# A nanobody against the strands and loops of a PC4-like domain

The target was a protein from an unclassified Candidatus Margulisiibacteriota bacterium, annotated as containing a transcriptional coactivator p15 (PC4) C-terminal domain.

Target sequence: MSDNQIKEIGFIEKNNKSRYVVTTTEWRNNHYFDIREYYVDDGDEWKPTKKGVRLSVEFLPELMDMLKKVEIDTKVKKE

The binder was a nanobody, numbered here sequentially along its chain rather than by an antibody scheme.

Starting sequence: QVQLVESGGGLVQAGDSLRLACAASGITISIYEMGWFRQAPGKEREYIARISGSGGITYYADSVKGRYTISRDNAKNTAYLQMNSLKPEDTANYYCAAAGVYRRLTRARNADYWGQGTQVTVSS

Here is the predicted structure of the unmutated complex.
């Protein structure tokens, strides 16, 4: 039996060539969260880059508390 | 069990508009790129449009750009295709598709799920 289970959580599209992908992975009883920039290759597949963060899910509650404090500029796009 | 069910097709005249819907069950479409393809008799399935998971970014094939609008309502688990200024050349079976985070939905082979299609016939 495989110990590895990857769960696709979602993605944020940046443009036709780039997106952020959020996944979780369970590996040998460790559970990880990953948010990472992906690029599309010539075969229309999204491939990971080195631009990202992977951390144990045990730190997610603290991360989510910090993210709640982020102030977001809501100015309207020119279009 | 995953199902994508298209609706809204029919027979219309050139210049008319139609709105297609794709109701999904068995998946939560907010984590999927959704797209529309079409297939005319004797032709291969053609990419038309795709929309990001949040609905913030849309893309269109040149053949329909300016005439079609893809949208989604993630709360209703449904994607839409608004088709305006229809031409006889738009006559086809229209298919909804979904793809996970690793494949770009510009090729039919990249779809993880397909609907059964809805026929659009545009008379001159």
């Amino acid at each position: 039996m495989s110990d590895n289970q990857i769960k696709e959580i979602g993605f944020i599209e940046k443009n036709n060539k780039s997106r952020y992908v959020v996944t979780t992975t369970e590996w040998r009883n460790n559970h990880y969260f990953d948010i990472r920039e992906y690029y599309v290759d010539d075969g229309d597949e999204w491939k990971p880059t080195k631009k990202g963060v992977r951390l144990s899910v045990e730190f997610l509650p603290e991360l989510m508390d910090m993210l709640k404090k982020v102030e977001i500029d809501t100015k309207v796009k020119k279009e | 069990q995953v199902q994508l069910v298209e609706s809204g097709g029919g027979l219309v005249q050139a210049g008319d508009s139609l709105r297609l819907a794709c109701a999904a069950s068995g998946i939560t479409i907010s984590i999927y790129e959704m797209g529309w393809f079409r297939q005319a008799p004797g032709k291969e399935r053609e990419y038309i449009a795709r929309i990001s998971g949040s609905g913030g970014i849309t893309y269109y094939a040149d053949s329909v750009k300016g005439r079609y609008t893809i949208s989604r309502d993630n709360a209703k688990n449904t994607a839409y295709l608004q088709m305006n200024s229809l031409k006889p050349e738009d006559t086809a079976n229209y298919y909804c598709a979904a793809a996970g985070v690793y494949r770009r939905l510009t090729r039919a082979r990249n779809a993880d799920y397909w609907g059964q299609g809805t026929q659009v016939t545009v008379s001159s």

The site lay on the target's β-strands and adjoining loops. The binder's CDR1 and CDR2 faced the stretch from Ile9 to Asn16, while CDR3 reached across Val21 and Tyr38 to Trp46 and the acidic turn around Asp44. All structures and effects on binding described here came from computation, not experiment. Each candidate was compared with the template, meaning the best design up to that point.

## CDR1 and CDR3 across the strands

Ile31Phe + Tyr32Asp + Tyr102His probably left the binder holding the target far less tightly. The binder's Ile31 had rested on target Ile9 and Gly10, and Tyr32 had grazed Phe11. Tyr102 had lain against Glu8 and Tyr38 while pairing its backbone with Trp46. The candidate could not be placed reliably, and the loss could not be assigned to any one mutation.

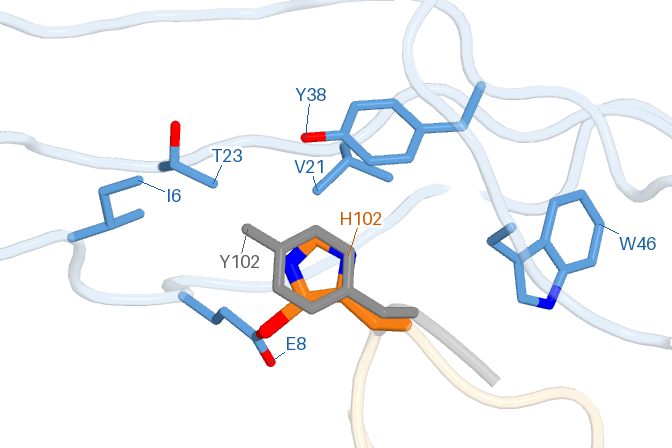
Tyr102His near target Glu8, Tyr38 and Trp46, with the old side chain gray, the new one orange and target residues blue, as in all close-ups. Here and below, any dashes link polar atoms that lie close in one sampled model; only those that persist from model to model count as bonds in the text.

With Glu33Tyr applied, binding was presumably much reduced. In CDR1, Glu33 had leaned on target Phe11 and formed a salt bridge with Arg19, despite sitting near the like-charged Glu13. No dependable pose emerged for tyrosine, which is bulkier and cannot supply that charge pairing.

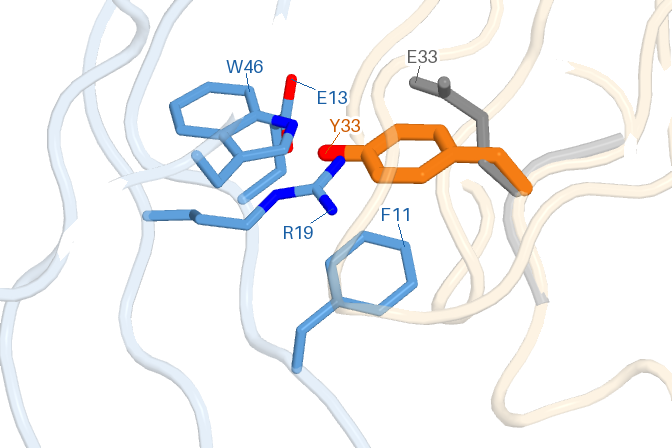
Glu33Tyr, laid onto the earlier design's pose, with target Phe11, Glu13 and Arg19.

In silico, the Arg104Gln variant's affinity fell far below the template's. This CDR3 arginine had hydrogen-bonded to target Asn16, lain across Val40, Asp44 and Trp46, and held Asp44 by both a salt bridge and backbone pairing. Glutamine is shorter and neutral, which plausibly explained why the complex could no longer be modelled with confidence.

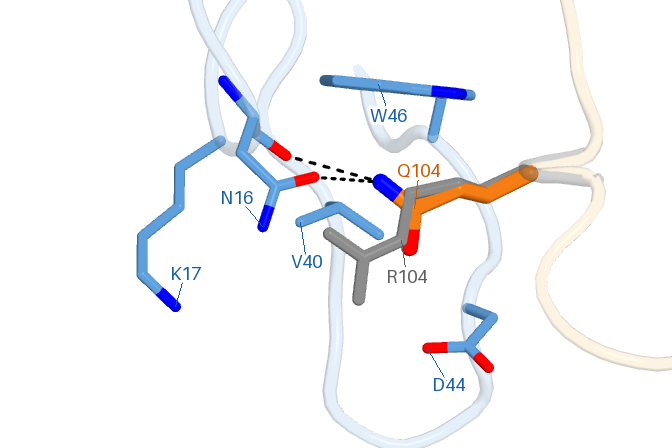
Arg104Gln with target Asn16, Val40, Asp44 and Trp46.

When Thr106Lys was introduced, predicted binding improved, and this candidate became the template. The CDR3 threonine had hydrogen-bonded to target Asp44, whereas lysine only brushed it. The contacts did not explain the gain, although extra positive charge near an acidic turn may have helped.

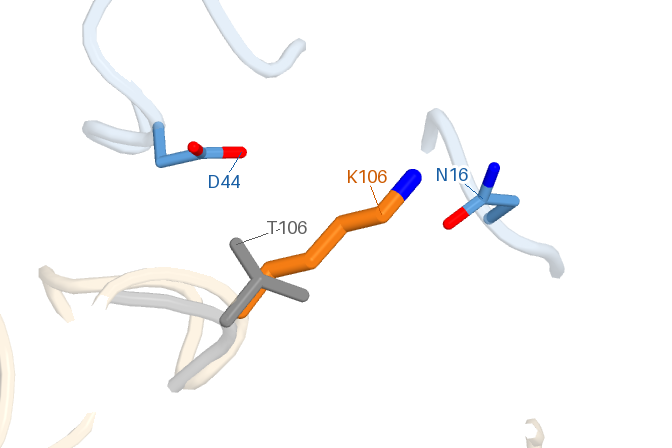
Thr106Lys with target Asn16 and Asp44.

## CDR2 along the Phe11–Glu13 strand

Gly55Asn probably tightened binding, and it was carried forward. Glycine had made no lasting contact, but asparagine hydrogen-bonded to the backbone of target Glu13. Nearby, the binder's Ser52 gained hydrogen bonds to Glu13 and Arg19, and Ser54 paired its backbone with Phe11. The loop seemed to have settled along the strand, outweighing losses that included the salt bridge from binder Arg50 to Glu13.

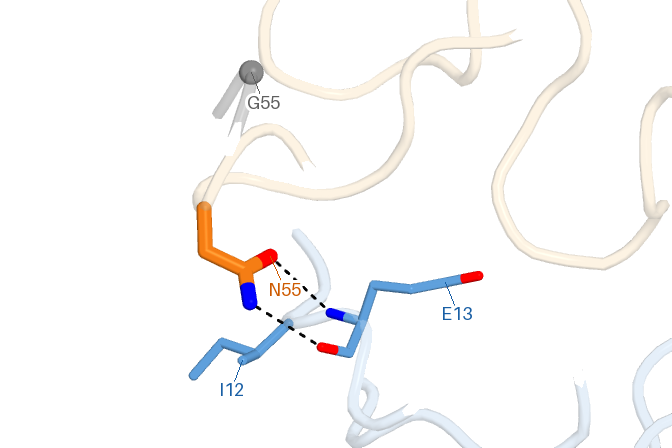
Gly55Asn with target Ile12 and Glu13, the old binder laid onto the new pose.

With Gly53Trp, binding was presumably much weaker. The glycine had sat just within reach of target Phe11 and Glu13. Tryptophan found no stable contact, and the newly gained bonds from Ser52 and Ser54 disappeared, suggesting that the loop could not carry a large ring and stay seated.

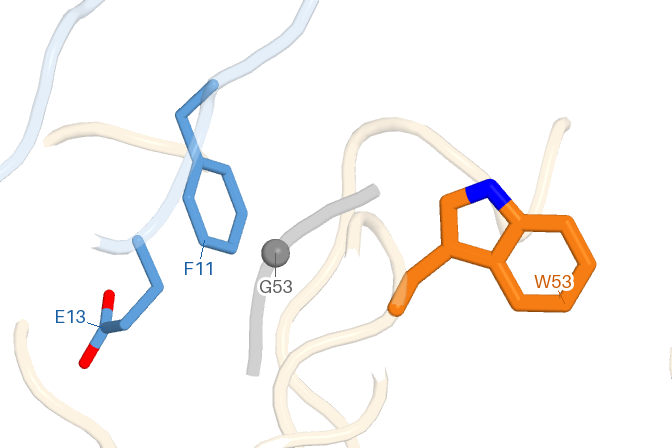
Gly53Trp with target Phe11 and Glu13.

## The charged contacts at Asp44 and Arg19

The Arg107Lys variant's computed affinity was on par with the template's, so arginine stayed. In CDR3 it had bonded to the backbone of target Asp42, rested against Gly43 and Asp44, and formed a salt bridge with Asp44. Lysine kept only the bridge, and the binder's Asn110 also lost its bond to the Asp44 backbone. Those extra contacts apparently counted for little.

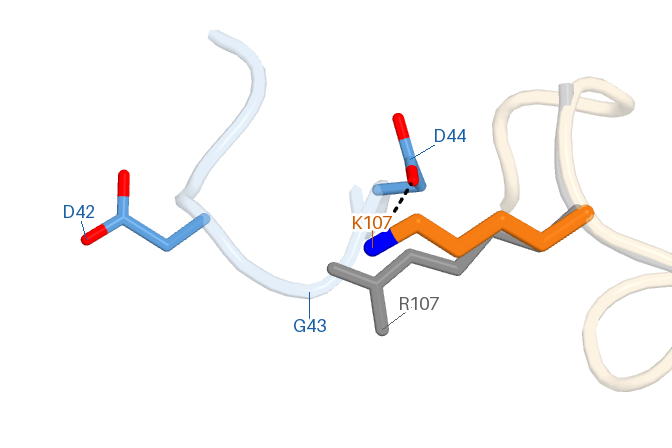
Arg107Lys with target Asp42, Gly43 and Asp44.

When Glu33Arg was introduced, predicted binding weakened sharply, and no credible pose remained. Arginine might have complemented target Glu13, but it replaced the salt-bridge partner of Arg19 with a like charge. Together with the tyrosine result, this suggested that a compact acid facing Arg19 mattered more than relieving repulsion from Glu13.

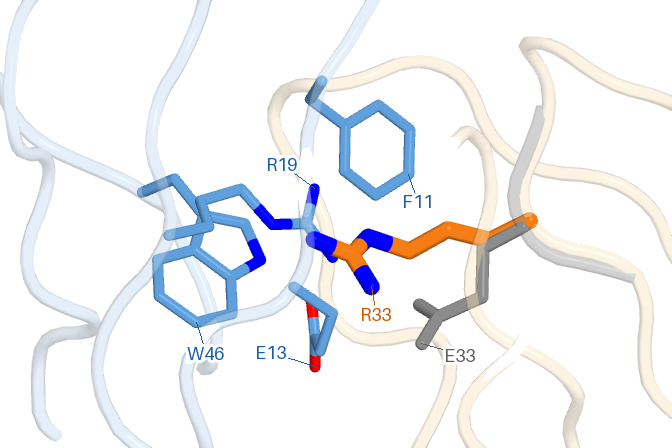
Glu33Arg, laid onto the earlier design's pose, with target Phe11, Glu13 and Arg19.

Asn110Lys probably made the binder grip more tightly, and it joined the template. The CDR3 asparagine had bonded to the backbone of target Asp44. Lysine instead bonded to the Gly43 backbone, lay along Asp44 and reached Glu45 for a salt bridge. A long, positive side chain suited this acidic turn, though that alone did not establish the cause of the gain.

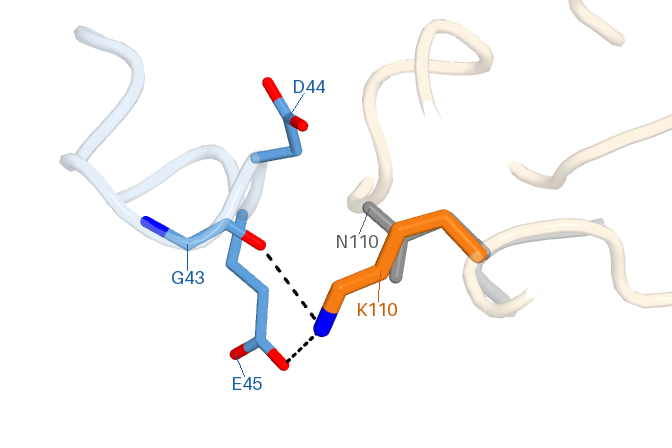
Asn110Lys with target Gly43, Asp44 and Glu45.

## Packing on the strand face

With Val101Trp applied, binding was presumably greatly reduced. This CDR3 valine had nestled among target Glu8, Phe11 and Val21, its backbone bonded to Arg19. Tryptophan kept all of that, added a hydrogen bond to Glu8 and reached Tyr38. However, the binder's Tyr102 lost its packing against Glu8 and Tyr38, and Arg107 its packing against Asp44. The indole appeared to win contacts by displacing its neighbour.

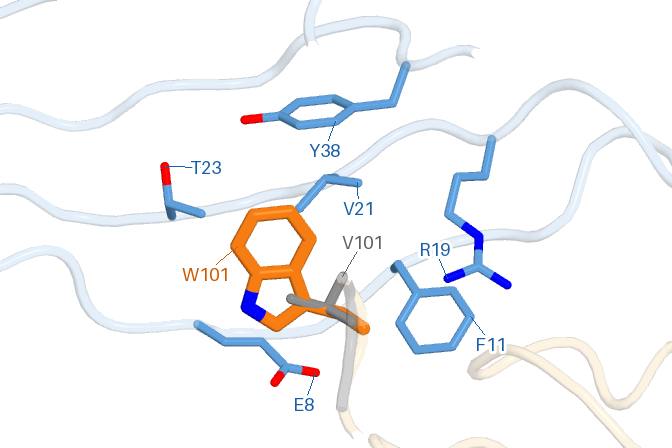
Val101Trp with target Glu8, Phe11, Val21 and Tyr38.

In silico, the Ile57Ser variant's affinity declined relative to the template. Both side chains touched target Glu13 from CDR2, and Asn55 now leaned on it too, but the binder's Tyr59 lost its bond to the Asn15 backbone. Isoleucine's larger nonpolar surface may have covered Glu13 better and supported the surrounding loop.

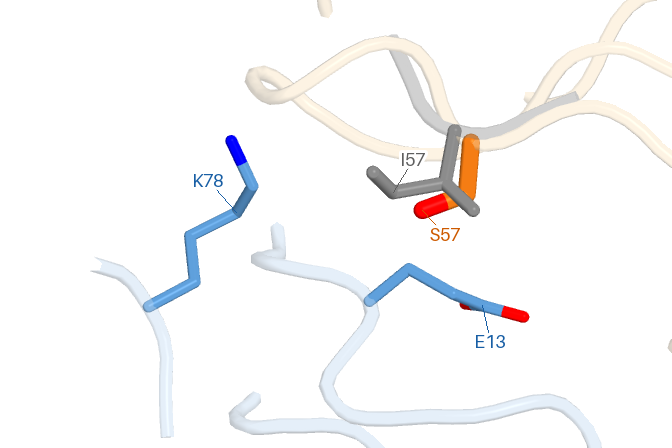
Ile57Ser with target Glu13 and Lys78.

When Gly53Ala + Tyr102Ile + Arg104Tyr was introduced, predicted binding dropped steeply. The candidate added bulk beside target Phe11, removed the ring lying on Tyr38 and took away a positive charge at Asp44. With no trustworthy pose, these effects could not be separated, although the outcome echoed that of Arg104Gln.

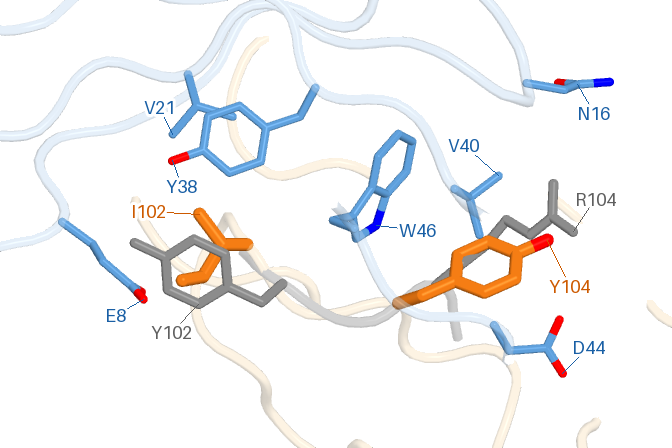
Arg104Tyr and Tyr102Ile with target Glu8, Tyr38, Asp44 and Trp46.

## The acidic turn and the strand edge

Lys110Thr probably left binding about as tight as before, and the template kept lysine. Threonine only skimmed target Gly43 and Asp44, giving up the backbone hydrogen bond and the Glu45 salt bridge. That bridge was therefore unlikely to be the whole reason lysine had beaten asparagine, and the contacts did not show why threonine did as well.

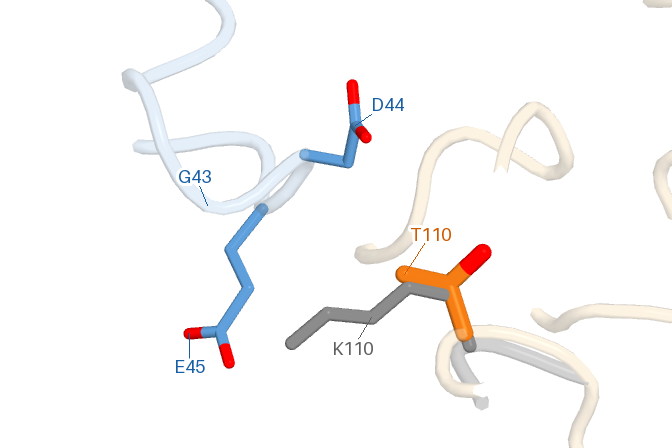
Lys110Thr with target Gly43, Asp44 and Glu45.

With Ser54Gly, binding was presumably reduced. The CDR2 serine had hydrogen-bonded to the backbone of target Phe11, whereas glycine hardly reached it. Ser52 also lost its bonds to Glu13 and Arg19, and fresh packing by Ser52, Asn55 and Val101 did not compensate. A more flexible loop may have held its register along the strand less well.

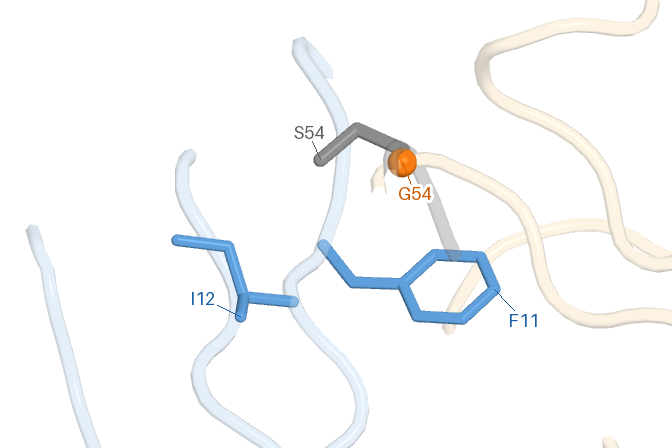
Ser54Gly with target Phe11 and Ile12.

The modelled affinity of Asn55Trp + Arg104Lys + Lys106His fell far below the template's, and the pose became uncertain. The binder's Asn55 had rested on target Ile12 and bonded to the Glu13 backbone, while Lys106 had only skirted Asn16 and Asp44. Lysine at 104 preserved the charge but not arginine's flat, hydrogen-bonding guanidinium group. That may have mattered, but the mutations were not tested separately.

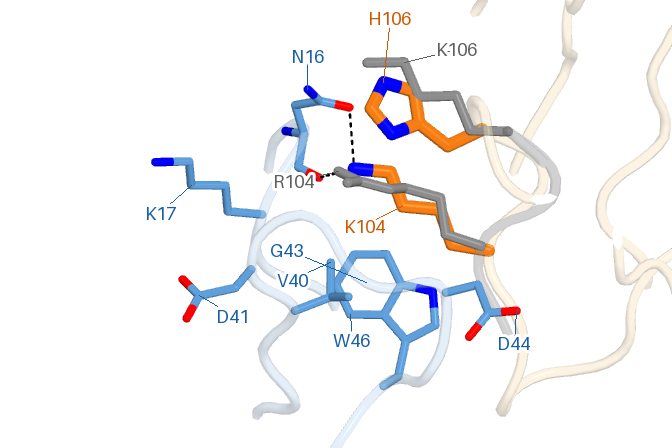
Arg104Lys and Lys106His with target Asn16, Val40, Asp44 and Trp46.

## The body of CDR3 and the flanks of the site

When Gly100Thr + Arg109Lys + Asp112Asn was introduced, predicted binding improved, and all three passed into the template. Position 100 remained in glancing contact with target Arg19, and the other two stayed clear of the target. Elsewhere in the binder, Tyr102 gained a hydrogen bond to Glu8, while Arg107 moved its backbone-directed bond from Asp42 to Gly43 and lost its packing against Asp44. The effect was likely indirect, through loop shape or the removal of a negative charge, and no single mutation could be credited.

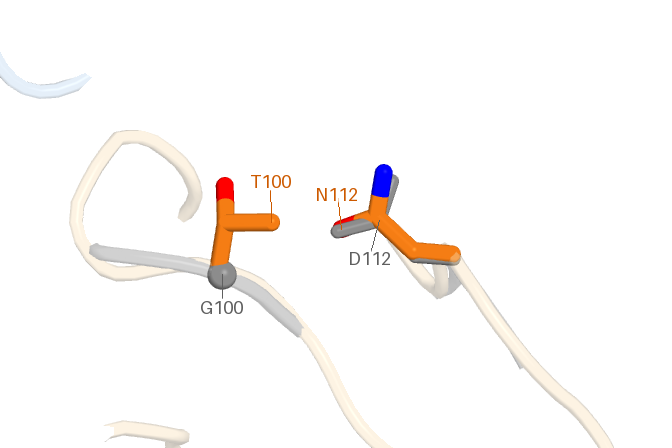
Gly100Thr and Asp112Asn, with no target residue close enough to be drawn.

Arg107Thr probably left the binder holding the target just as tightly, and it was not adopted. Arginine's contacts with target Gly43 and its salt bridge with Asp44 gave way to a faint touch on Asp44. With both lysine and threonine tolerated, even the charge here seemed dispensable, perhaps because Arg104 already engaged that aspartate.

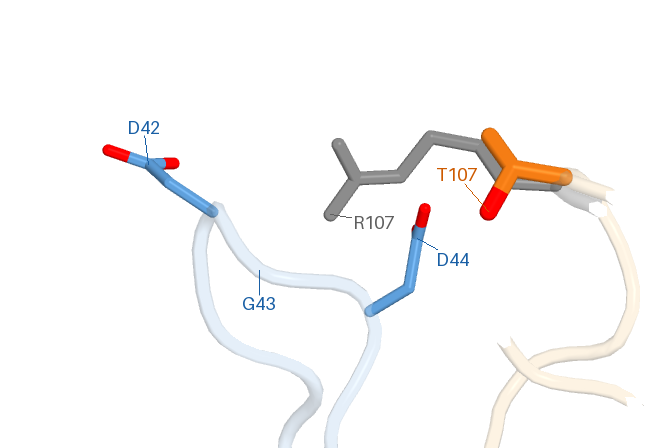
Arg107Thr with target Asp42, Gly43 and Asp44.

With Tyr59Arg applied, binding was presumably maintained, and tyrosine stayed. This CDR2 ring had lain against target Glu13 and Asn16, bonding to Glu13 and to the Asn15 and Asn16 backbones. Arginine bonded only to Asn16. Binder Arg50 and Arg104 each lost a bond to Asn16, and Ser52 lost its bond to Arg19 while settling against Phe11. The contacts did not explain why so much loss cost so little.

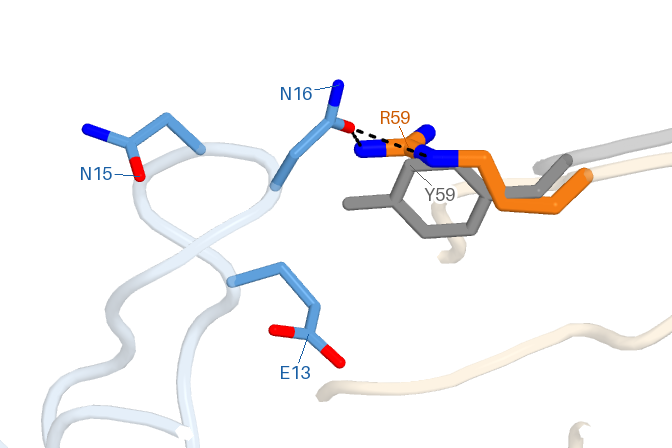
Tyr59Arg with target Glu13, Asn15 and Asn16.

In silico, the Tyr102Thr variant's affinity declined relative to the template. Threonine preserved the backbone pairing with target Trp46, but lost tyrosine's hydrogen bond to Glu8 and its packing against Glu8 and Tyr38. The side chain itself thus appeared to contribute, consistent with the cost seen when Trp101 disturbed that packing.

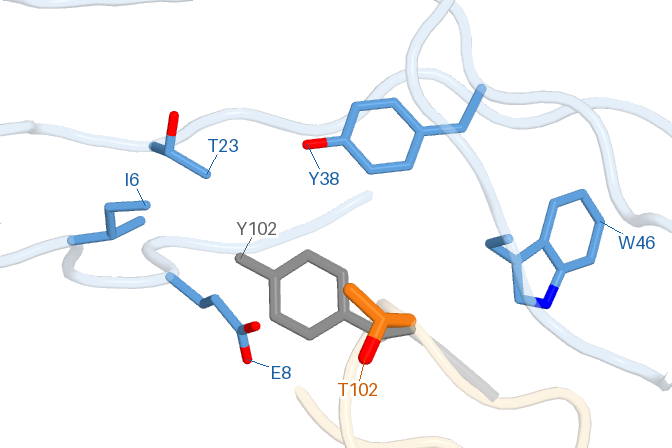
Tyr102Thr with target Glu8, Tyr38 and Trp46.

## What the target wants from a binder

The best design carried Gly55Asn + Gly100Thr + Thr106Lys + Arg109Lys + Asn110Lys + Asp112Asn. It was predicted to bind far better than the starting nanobody, with a confidently modelled interface.

Final sequence: QVQLVESGGGLVQAGDSLRLACAASGITISIYEMGWFRQAPGKEREYIARISGSNGITYYADSVKGRYTISRDNAKNTAYLQMNSLKPEDTANYYCAAATVYRRLKRAKKANYWGQGTQVTVSS

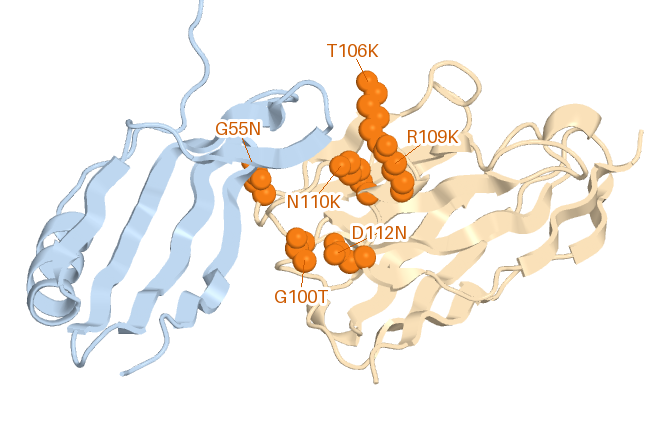
The whole final complex, with the target pale blue, the binder pale orange and side chains that differ from the start as orange spheres.

The predictions favored a core of binder Glu33 facing target Arg19, and binder Arg104 spanning Asn16, Val40, Asp44 and Trp46. Beside these, they favored a compact hydrophobic residue at 101 against target Phe11 and Val21, leaving room for a tyrosine at 102 to meet Glu8 and Tyr38.

In CDR2, they favored glycine at 53, serine at 54 and asparagine at 55, allowing hydrogen bonds to the target backbone at Phe11 and Glu13, with isoleucine's bulk at 57. Near the acidic turn, lysine was favored at binder positions 106 and 110, although threonine served equally at 110. Positions 59 and 107 tolerated the substitutions tried, despite their extensive contacts.

The changes to avoid, by these predictions, were replacing Glu33 or Arg104, putting tryptophan at 53 or 101, and trimming the side chains at 54, 57 or 102.